The target was the bacterial competence protein TfoX.

Target sequence: MDQLDRLEQVRCRAMFGGYGLYRGANFFGIISRGRLYFKTDAKSRLNYTGLGMKPFRPTRKLTLKSYYQVPVEILEDADRLTQWARQAVACSKAQGKKA

Starting antibody Fv, numbered sequentially along each chain: VH: QVQLPESGPRLVKPSETLSLTCSVSGESIRSRLWSVTWIRQHPGKGLEWIGNIFRIGLISYSPSLKTRLTISIDTSKNQFYLRLNSATAADTAVYYCARGDFPKLNGERTPLVMDVWGQGTTVTVSS VL: DIVMTQSPLSLPVTPGEPASISCRSSQSLVDFDGNNLLDWYLQKPGQSPQLLIYLASNRFSGVPDRFSGSGSGTYFTLKISRVEAEDVGVYYCMQSLETPLTFGQGTKVEIK

Predicted structure:
Amino acid sequence: MDQLDRLEQVRCRAMFGGYGLYRGANFFGIISRGRLYFKTDAKSRLNYTGLGMKPFRPTRKLTLKSYYQVPVEILEDADRLTQWARQAVACSKAQGKKA
Amino acid sequence: QVQLPESGPRLVKPSETLSLTCSVSGESIRSRLWSVTWIRQHPGKGLEWIGNIFRIGLISYSPSLKTRLTISIDTSKNQFYLRLNSATAADTAVYYCARGDFPKLNGERTPLVMDVWGQGTTVTVSS
Amino acid sequence: DIVMTQSPLSLPVTPGEPASISCRSSQSLVDFDGNNLLDWYLQKPGQSPQLLIYLASNRFSGVPDRFSGSGSGTYFTLKISRVEAEDVGVYYCMQSLETPLTFGQGTKVEIK
């Protein structure tokens, strides 16, 4: 039983040295160099930074400040991984909205 | 040492489902962000990528096969699975599973490579 | 899909002589970080493929230093400085920039 199958319609695609994670049209996560990163907003990001997680840096000069590394504790816990993934999908859906 | 023997029926009748298992030994697939890629090789031909799964359930399928293809995992059995529905003679091939890993280069992890391959299992689709 | 084209498709060699295989991609294989996402595999007779070179130029662990890779963008080369009998088999390049992952047609290296 995979850990994200509860979130149905999640797929990944190789892109530029990593894998992009999609639910439908929503790009919500990245696998790069053995690490998983999820899309965050200002509120959800606190869960990541509170555990010492850092933002995704695809290059030495570029940081994608809205994507943060998922802690290993979450990776190993299917229920929490699913909850954090749902949150990331929600953050992705809100991205195009001017609030 | 990590090994990934493939297994399954060597003969599949047309229209039936081709089902394969990749059994991982030498390491628990929970020990890190494991990834397995399925590749096949038709008789006398080159290599064809089928799809990839990360142990956390993230899957990528070959577009040409995706309507018939299911890749899955059972972490408690340390196994990955391939199912290909509605088999035809064109699916006759040797099937491989390969571990995806992120080797270190100058102290940093690299993009994904397929560093350990199973020995392959031959599947013939014939009446 | 990124098309990978190898040349030559058949390469008879004399032991002790150099060999060179080229691989061309239909688009650049450079990722955001400047890595060339091109790997080389060898499939010896009766065996499964094995990784030789990753990211265009890096030898995988245990690969002899007579193997070297070079190139960038859309054109890549694998060289064997002195072919040995154990080097026979089919060599494949593969791109991992985008799904579907795609291989070249293979280059069969055999002793003359």

All structures and binding effects described here were inferred by computation, not observed in experiments.

In step 1, heavy I56W/S60R/P111S with light D31G amounted to a large downgrade in predicted binding from the starting design, which served as the reference. Heavy I56, in CDR-H2, had rested against target L36, L75 and L81 while its backbone hydrogen-bonded to target L4. Heavy S60 had hydrogen-bonded to the backbone of target C12, heavy P111 had lain against target G17, and light D31 against target F16. The variant could not be placed reliably, so its contacts were unknown. Tryptophan and arginine may have been too bulky for their sites, but no single substitution could be blamed.

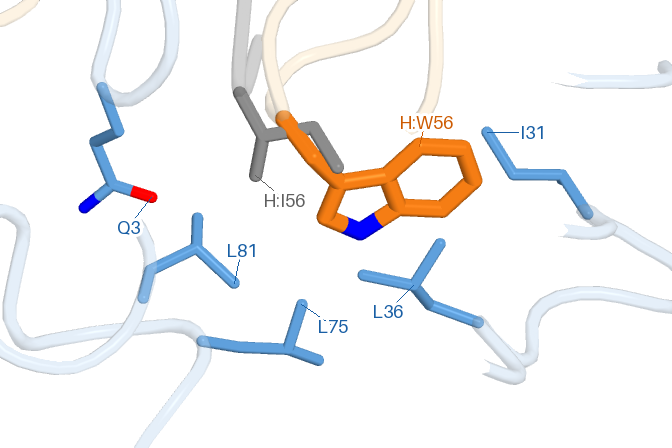
Heavy I56W laid onto the earlier pose near target L36, L75 and L81, with the old side chain gray, the new one orange and target residues blue. Each close-up shows one of several predicted models, with close polar atoms joined by dashes; a bond that most other predictions lack is treated as absent in the text.

In step 2, heavy F54M with light E98T was a heavy loss for predicted binding. Heavy F54 had covered target C12, Y19 and I31, whereas light E98 had only grazed target A14 and F16. No dependable pose emerged. Methionine is hydrophobic but flexible, and the loss of a flat, rigid ring from this nonpolar patch was a plausible cause.

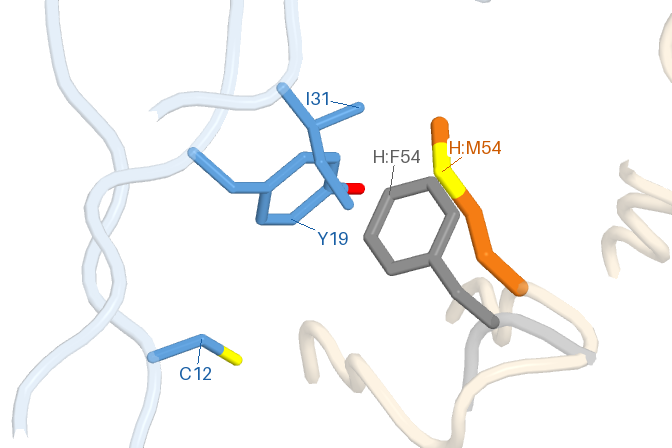
Heavy F54M with target C12, Y19 and I31.

When introduced in step 3, heavy G57T with light D31L/D33F/L97Q impaired predicted binding. Light D33 had formed a salt bridge with target R33, which phenylalanine cannot do. Light D31 and L97 had both contacted target F16, and L97 had also made backbone hydrogen bonds to target M15 and F16. Heavy G57 had scarcely reached target D2. With the new pose uncertain, the missing charge pair was only one candidate explanation.

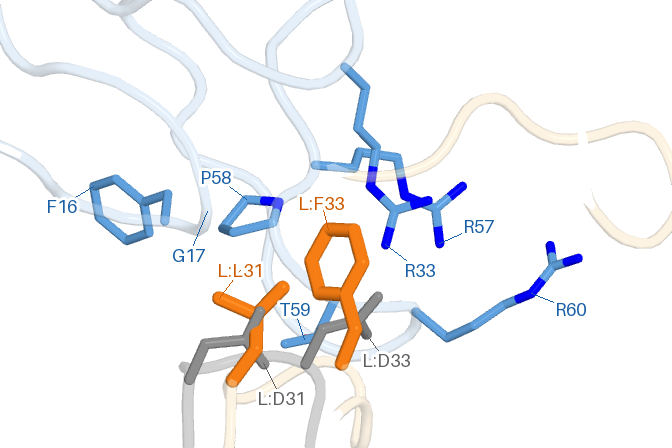
Light D33F and D31L with target F16, G17 and R33.

Owing to heavy I56V/P111R with light D33N/L97I, the predicted interaction was undermined in step 4. Valine shortened the side chain facing the target leucines, arginine replaced a compact proline beside target G17, and asparagine removed the charge that had paired with target R33. Isoleucine put a branch next to the hydrogen-bonding backbone of light 97. Even conservative replacements can add up, though the lack of a reliable pose left their roles unresolved.

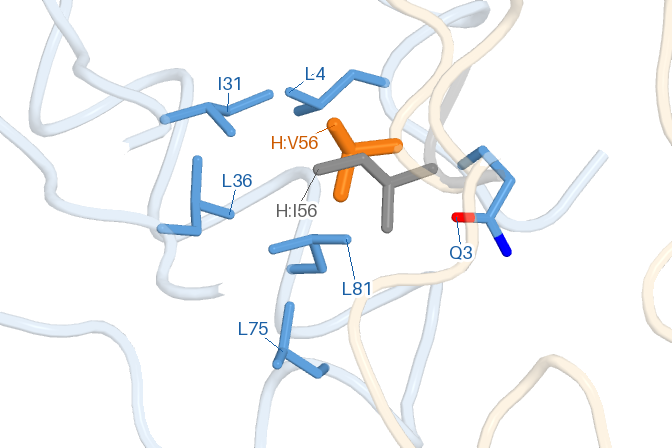
Heavy I56V with target L4, L36, L75 and L81.

After heavy I56Y/L58R with light V30F/E98G in step 5, the binder was predicted to hold the target far more loosely than the reference did. Heavy L58 had nestled among target L4, V10, C12, L21 and I31. Burying a charge in such a site is costly, and tyrosine added bulk close by at heavy 56. The two light residues had been at the fringe of target F16. Disruption of CDR-H2 packing therefore seemed likely, but there was no trustworthy pose to confirm it.

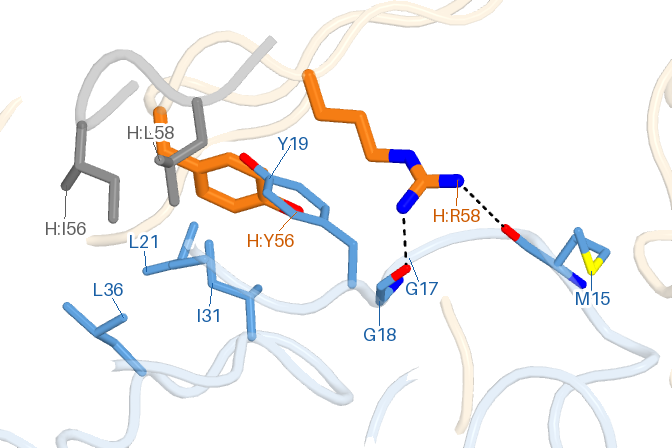
Heavy I56Y and L58R with target Y19, L21, I31 and L36.

When heavy L58R/F102M with light D31G/T99F was modeled in step 6, the complex was strongly destabilized and had no well-defined pose. Heavy F102 had lain against target R33 and G34, light D31 against target F16, and light T99 against target R13 and A14. Arginine at heavy 58 had now accompanied a large loss in two different combinations. This suggested, without proving, that the nonpolar site disfavored charge.

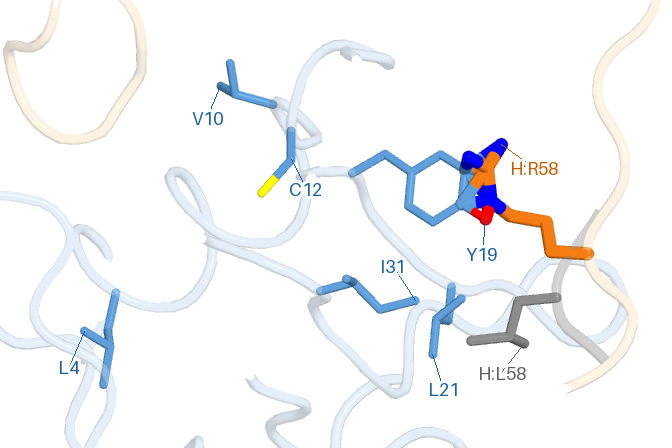
Heavy L58R with target L4, V10, C12, L21 and I31.

In step 7, heavy R55I with light F32L represented a large upgrade in predicted binding. Heavy R55 had brushed target D2, Q3, L75 and E76, and isoleucine brushed only Q3. Light F32 had packed against target F16, while the smaller leucine made just glancing contact with F16 and T59. Elsewhere, heavy L33 gained packing with target R35 and L36, heavy Y61 reached target R11, and light T99 lost its packing with target A14. The local contacts did not explain the gain, which may have reflected better seating of the whole binder. Both substitutions were carried forward in the new reference.

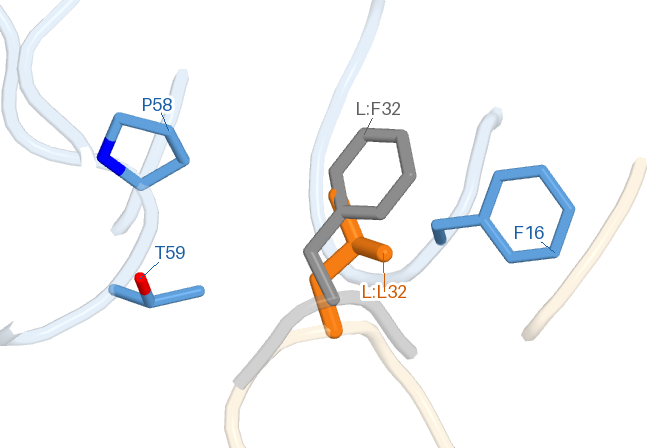
Light F32L with target F16, P58 and T59.

In step 8, heavy L112I with light N35D was about neutral for predicted binding. Heavy L112 had leaned on target Y19, which isoleucine hardly reached. Meanwhile, aspartate at light 35 turned a marginal contact with target R33 into a salt bridge, and heavy P111 also met that arginine. The added charge pair and the weaker packing may have offset each other, and the reference was kept.

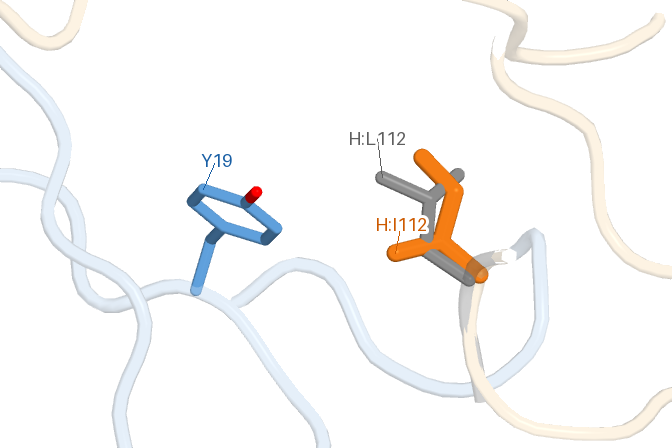
Heavy L112I with target Y19.

Introduced in step 9, heavy L33H/T110E with light D33E/E98W severely impaired predicted binding. The binder took a different pose. Heavy L33 had contacted target I31, G34, R35 and L36, but the more polar histidine met only R33 and G34. Heavy 110 moved from the edge of target R33 to the edge of G17. Light E33 kept its negative charge yet lost the salt bridge to target R33. Light W98 packed against target R11, C12, R13 and Y22, but these new contacts evidently did not compensate for the lost arrangement.

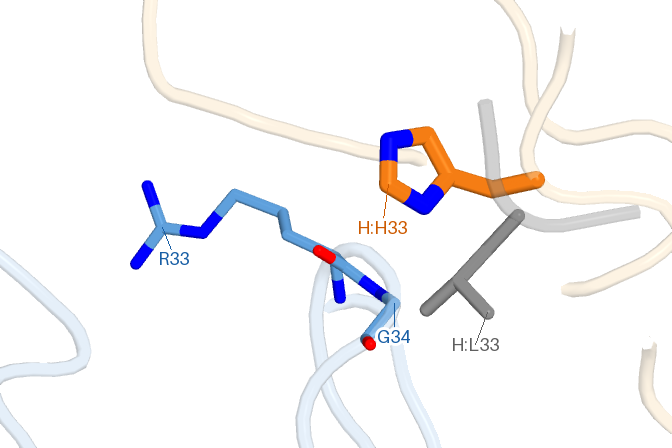
Heavy L33H with target R33 and G34, the old binder laid onto the new pose.

With heavy S31G/F102V and light D31G/L97V, the predicted interaction was weakened in step 10. Heavy 31 stayed peripheral, while valine at heavy 102 kept target G34 but no longer covered R33. Light G31 gave up packing with target F16 and G17, and the backbone hydrogen bond of light 97 moved from target F16 to A14. As the pose shifted, CDR-H2 gained contacts with target R6 and L7 but lost its hold on L4 and Y19. The smaller side chains may have let the binder slide out of register.

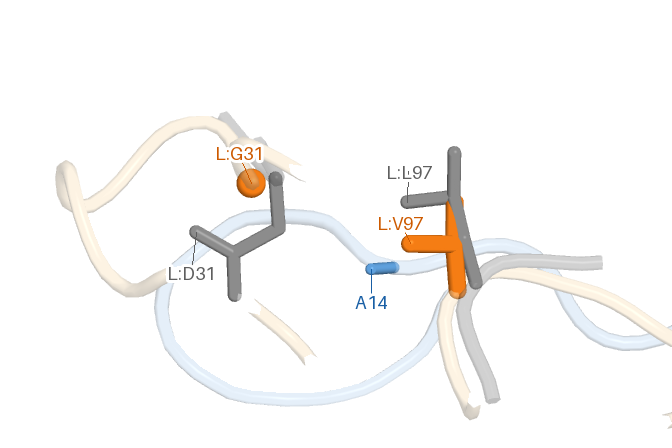
Light L97V and D31G with target A14, the old binder laid onto the new pose.

Following heavy S60I/L112Y with light D33Q/N35E in step 11, the binder was expected to grip the target much less tightly than the reference did. Isoleucine at heavy 60 packed against target C12 and Y19 but lacked the hydroxyl that had bonded to the C12 backbone. Neighboring heavy I59 lost its backbone hydrogen bond to C12 as well, and heavy F54 and I56 lost some packing. Heavy Y112 only skimmed target Y19. Light Q33 exchanged the salt bridge for hydrogen bonds to target R33 and the P58 backbone, and light E35 supplied no replacement charge pair. A larger residue at heavy 60 may have pried CDR-H2 from the target strand.

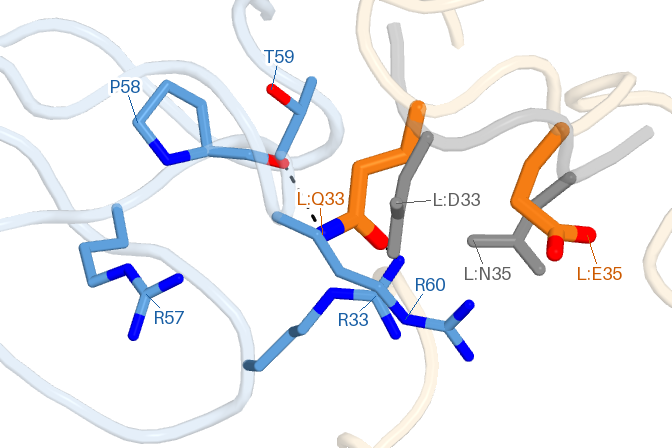
Light D33Q and N35E with target R33 and P58.

When heavy N52S with light L32I was modeled in step 12, the complex was greatly destabilized. Heavy N52 had lightly touched target Y19, and serine made no lasting contact. Light 32 left the margin of target F16 and T59 to pack against M15 in a different pose. Such slight original contacts did not account for so large a loss, although either residue might have supported the shape of its loop.

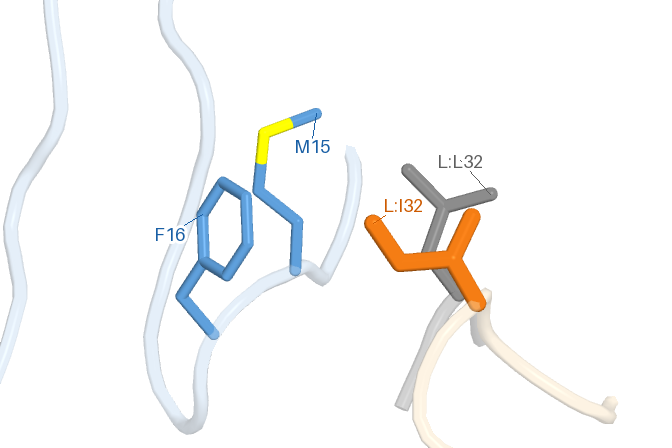
Light L32I with target M15 and F16, the old binder laid onto the new pose.

In step 13, heavy I56M/R109N could be regarded as neutral for predicted binding. Methionine kept the backbone hydrogen bond to target L4 and the packing with L81, and traded contacts with target Q3 and L36 for packing on L4. Heavy N109 preserved the packing and backbone hydrogen bond with target R33 and added a bond to that residue's backbone. Both sites probably tolerated change because the main-chain interactions survived. The reference was unchanged.

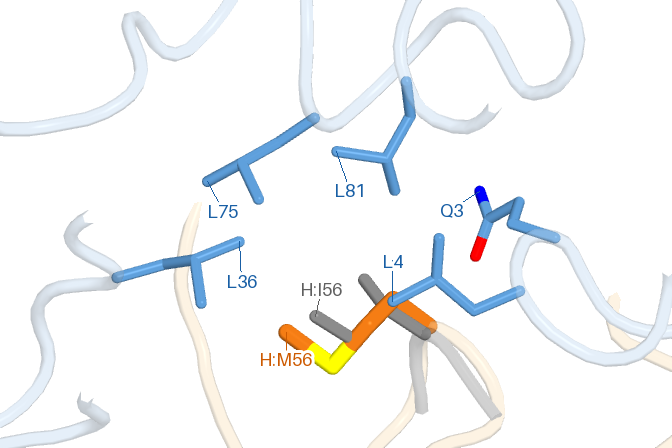
Heavy I56M with target Q3, L4, L36 and L81.

In step 14, heavy I55R/L58I with light L97A/E98I was a gain for predicted binding. Heavy 55 returned to arginine and had no steady target contact, so isoleucine there had not been essential. Heavy I58 stayed against target L4, C12 and L21, exchanging I31 for V10. Light A97 retained both packing and the backbone hydrogen bond with target F16, showing that leucine was dispensable in this setting. Light I98 packed against F16, which glutamate had only grazed, and light L37 joined it, while heavy I56 lost target L36 and light D31 lost target G17. A more hydrophobic enclosure of F16 may have helped, though no substitution was tested alone. All four were carried forward in the new reference.

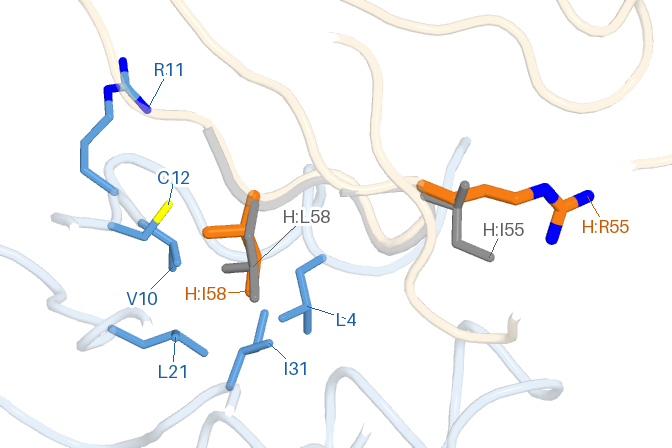
Heavy L58I and I55R with target L4, V10, C12 and L21.

On introduction in step 15, light L29V/L37S sharply impaired predicted binding. Light L37 had packed against target F16 and G17, and light L29 had just touched F16. Neither smaller replacement kept a steady contact. Light A97 also lost its packing and hydrogen bond with F16, and heavy L33 lost target L36. New contacts from light L32 to F16 and heavy I56 to L36 were apparently insufficient, suggesting that the pocket around the target phenylalanine had opened.

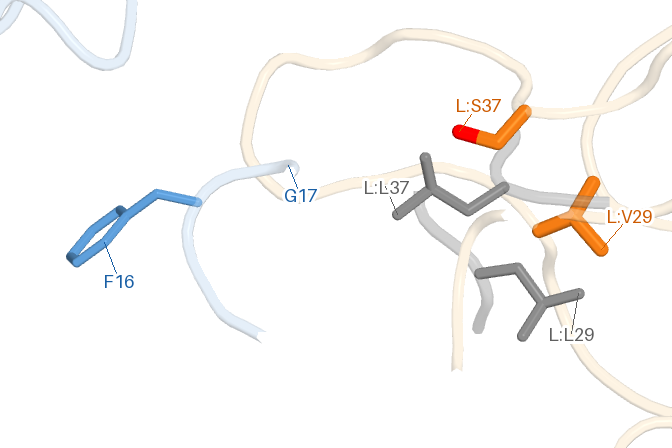
Light L37S and L29V with target F16 and G17.

The best design was therefore that of step 14. It differed from the start by heavy L58I and light F32L/L97A/E98I, had a confidently modeled interface, and was predicted to bind far better.

Final sequence: VH: QVQLPESGPRLVKPSETLSLTCSVSGESIRSRLWSVTWIRQHPGKGLEWIGNIFRIGIISYSPSLKTRLTISIDTSKNQFYLRLNSATAADTAVYYCARGDFPKLNGERTPLVMDVWGQGTTVTVSS VL: DIVMTQSPLSLPVTPGEPASISCRSSQSLVDLDGNNLLDWYLQKPGQSPQLLIYLASNRFSGVPDRFSGSGSGTYFTLKISRVEAEDVGVYYCMQSAITPLTFGQGTKVEIK

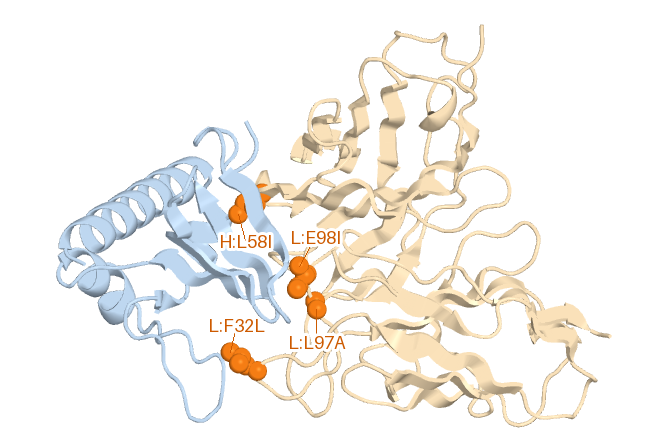
The final complex, with the target pale blue, the binder pale orange and side chains that differ from the start shown as orange spheres.

Taken together, the predictions favored a nonpolar CDR-H2 face against the target: phenylalanine at heavy 54 over C12, Y19 and I31, isoleucine or methionine at heavy 56 near L81, and isoleucine or leucine at heavy 58 beside L4 and L21. They favored keeping the backbone hydrogen bonds to target L4 and C12, with a small serine at heavy 60. Target F16 was best accommodated by light L37, A97 and I98, with leucine at light 32 nearby. Target R33 was well served by aspartates at light 31 and 33, which both formed salt bridges in the final model, and by packing from heavy F102.

With the caution that substitutions were always tested in groups, the predictions argued against bulky aromatics at heavy 56, charge at heavy 58, enlarging heavy 60, replacing light D33, and shrinking light L37. Extra contacts were not favored when they came with a displaced pose.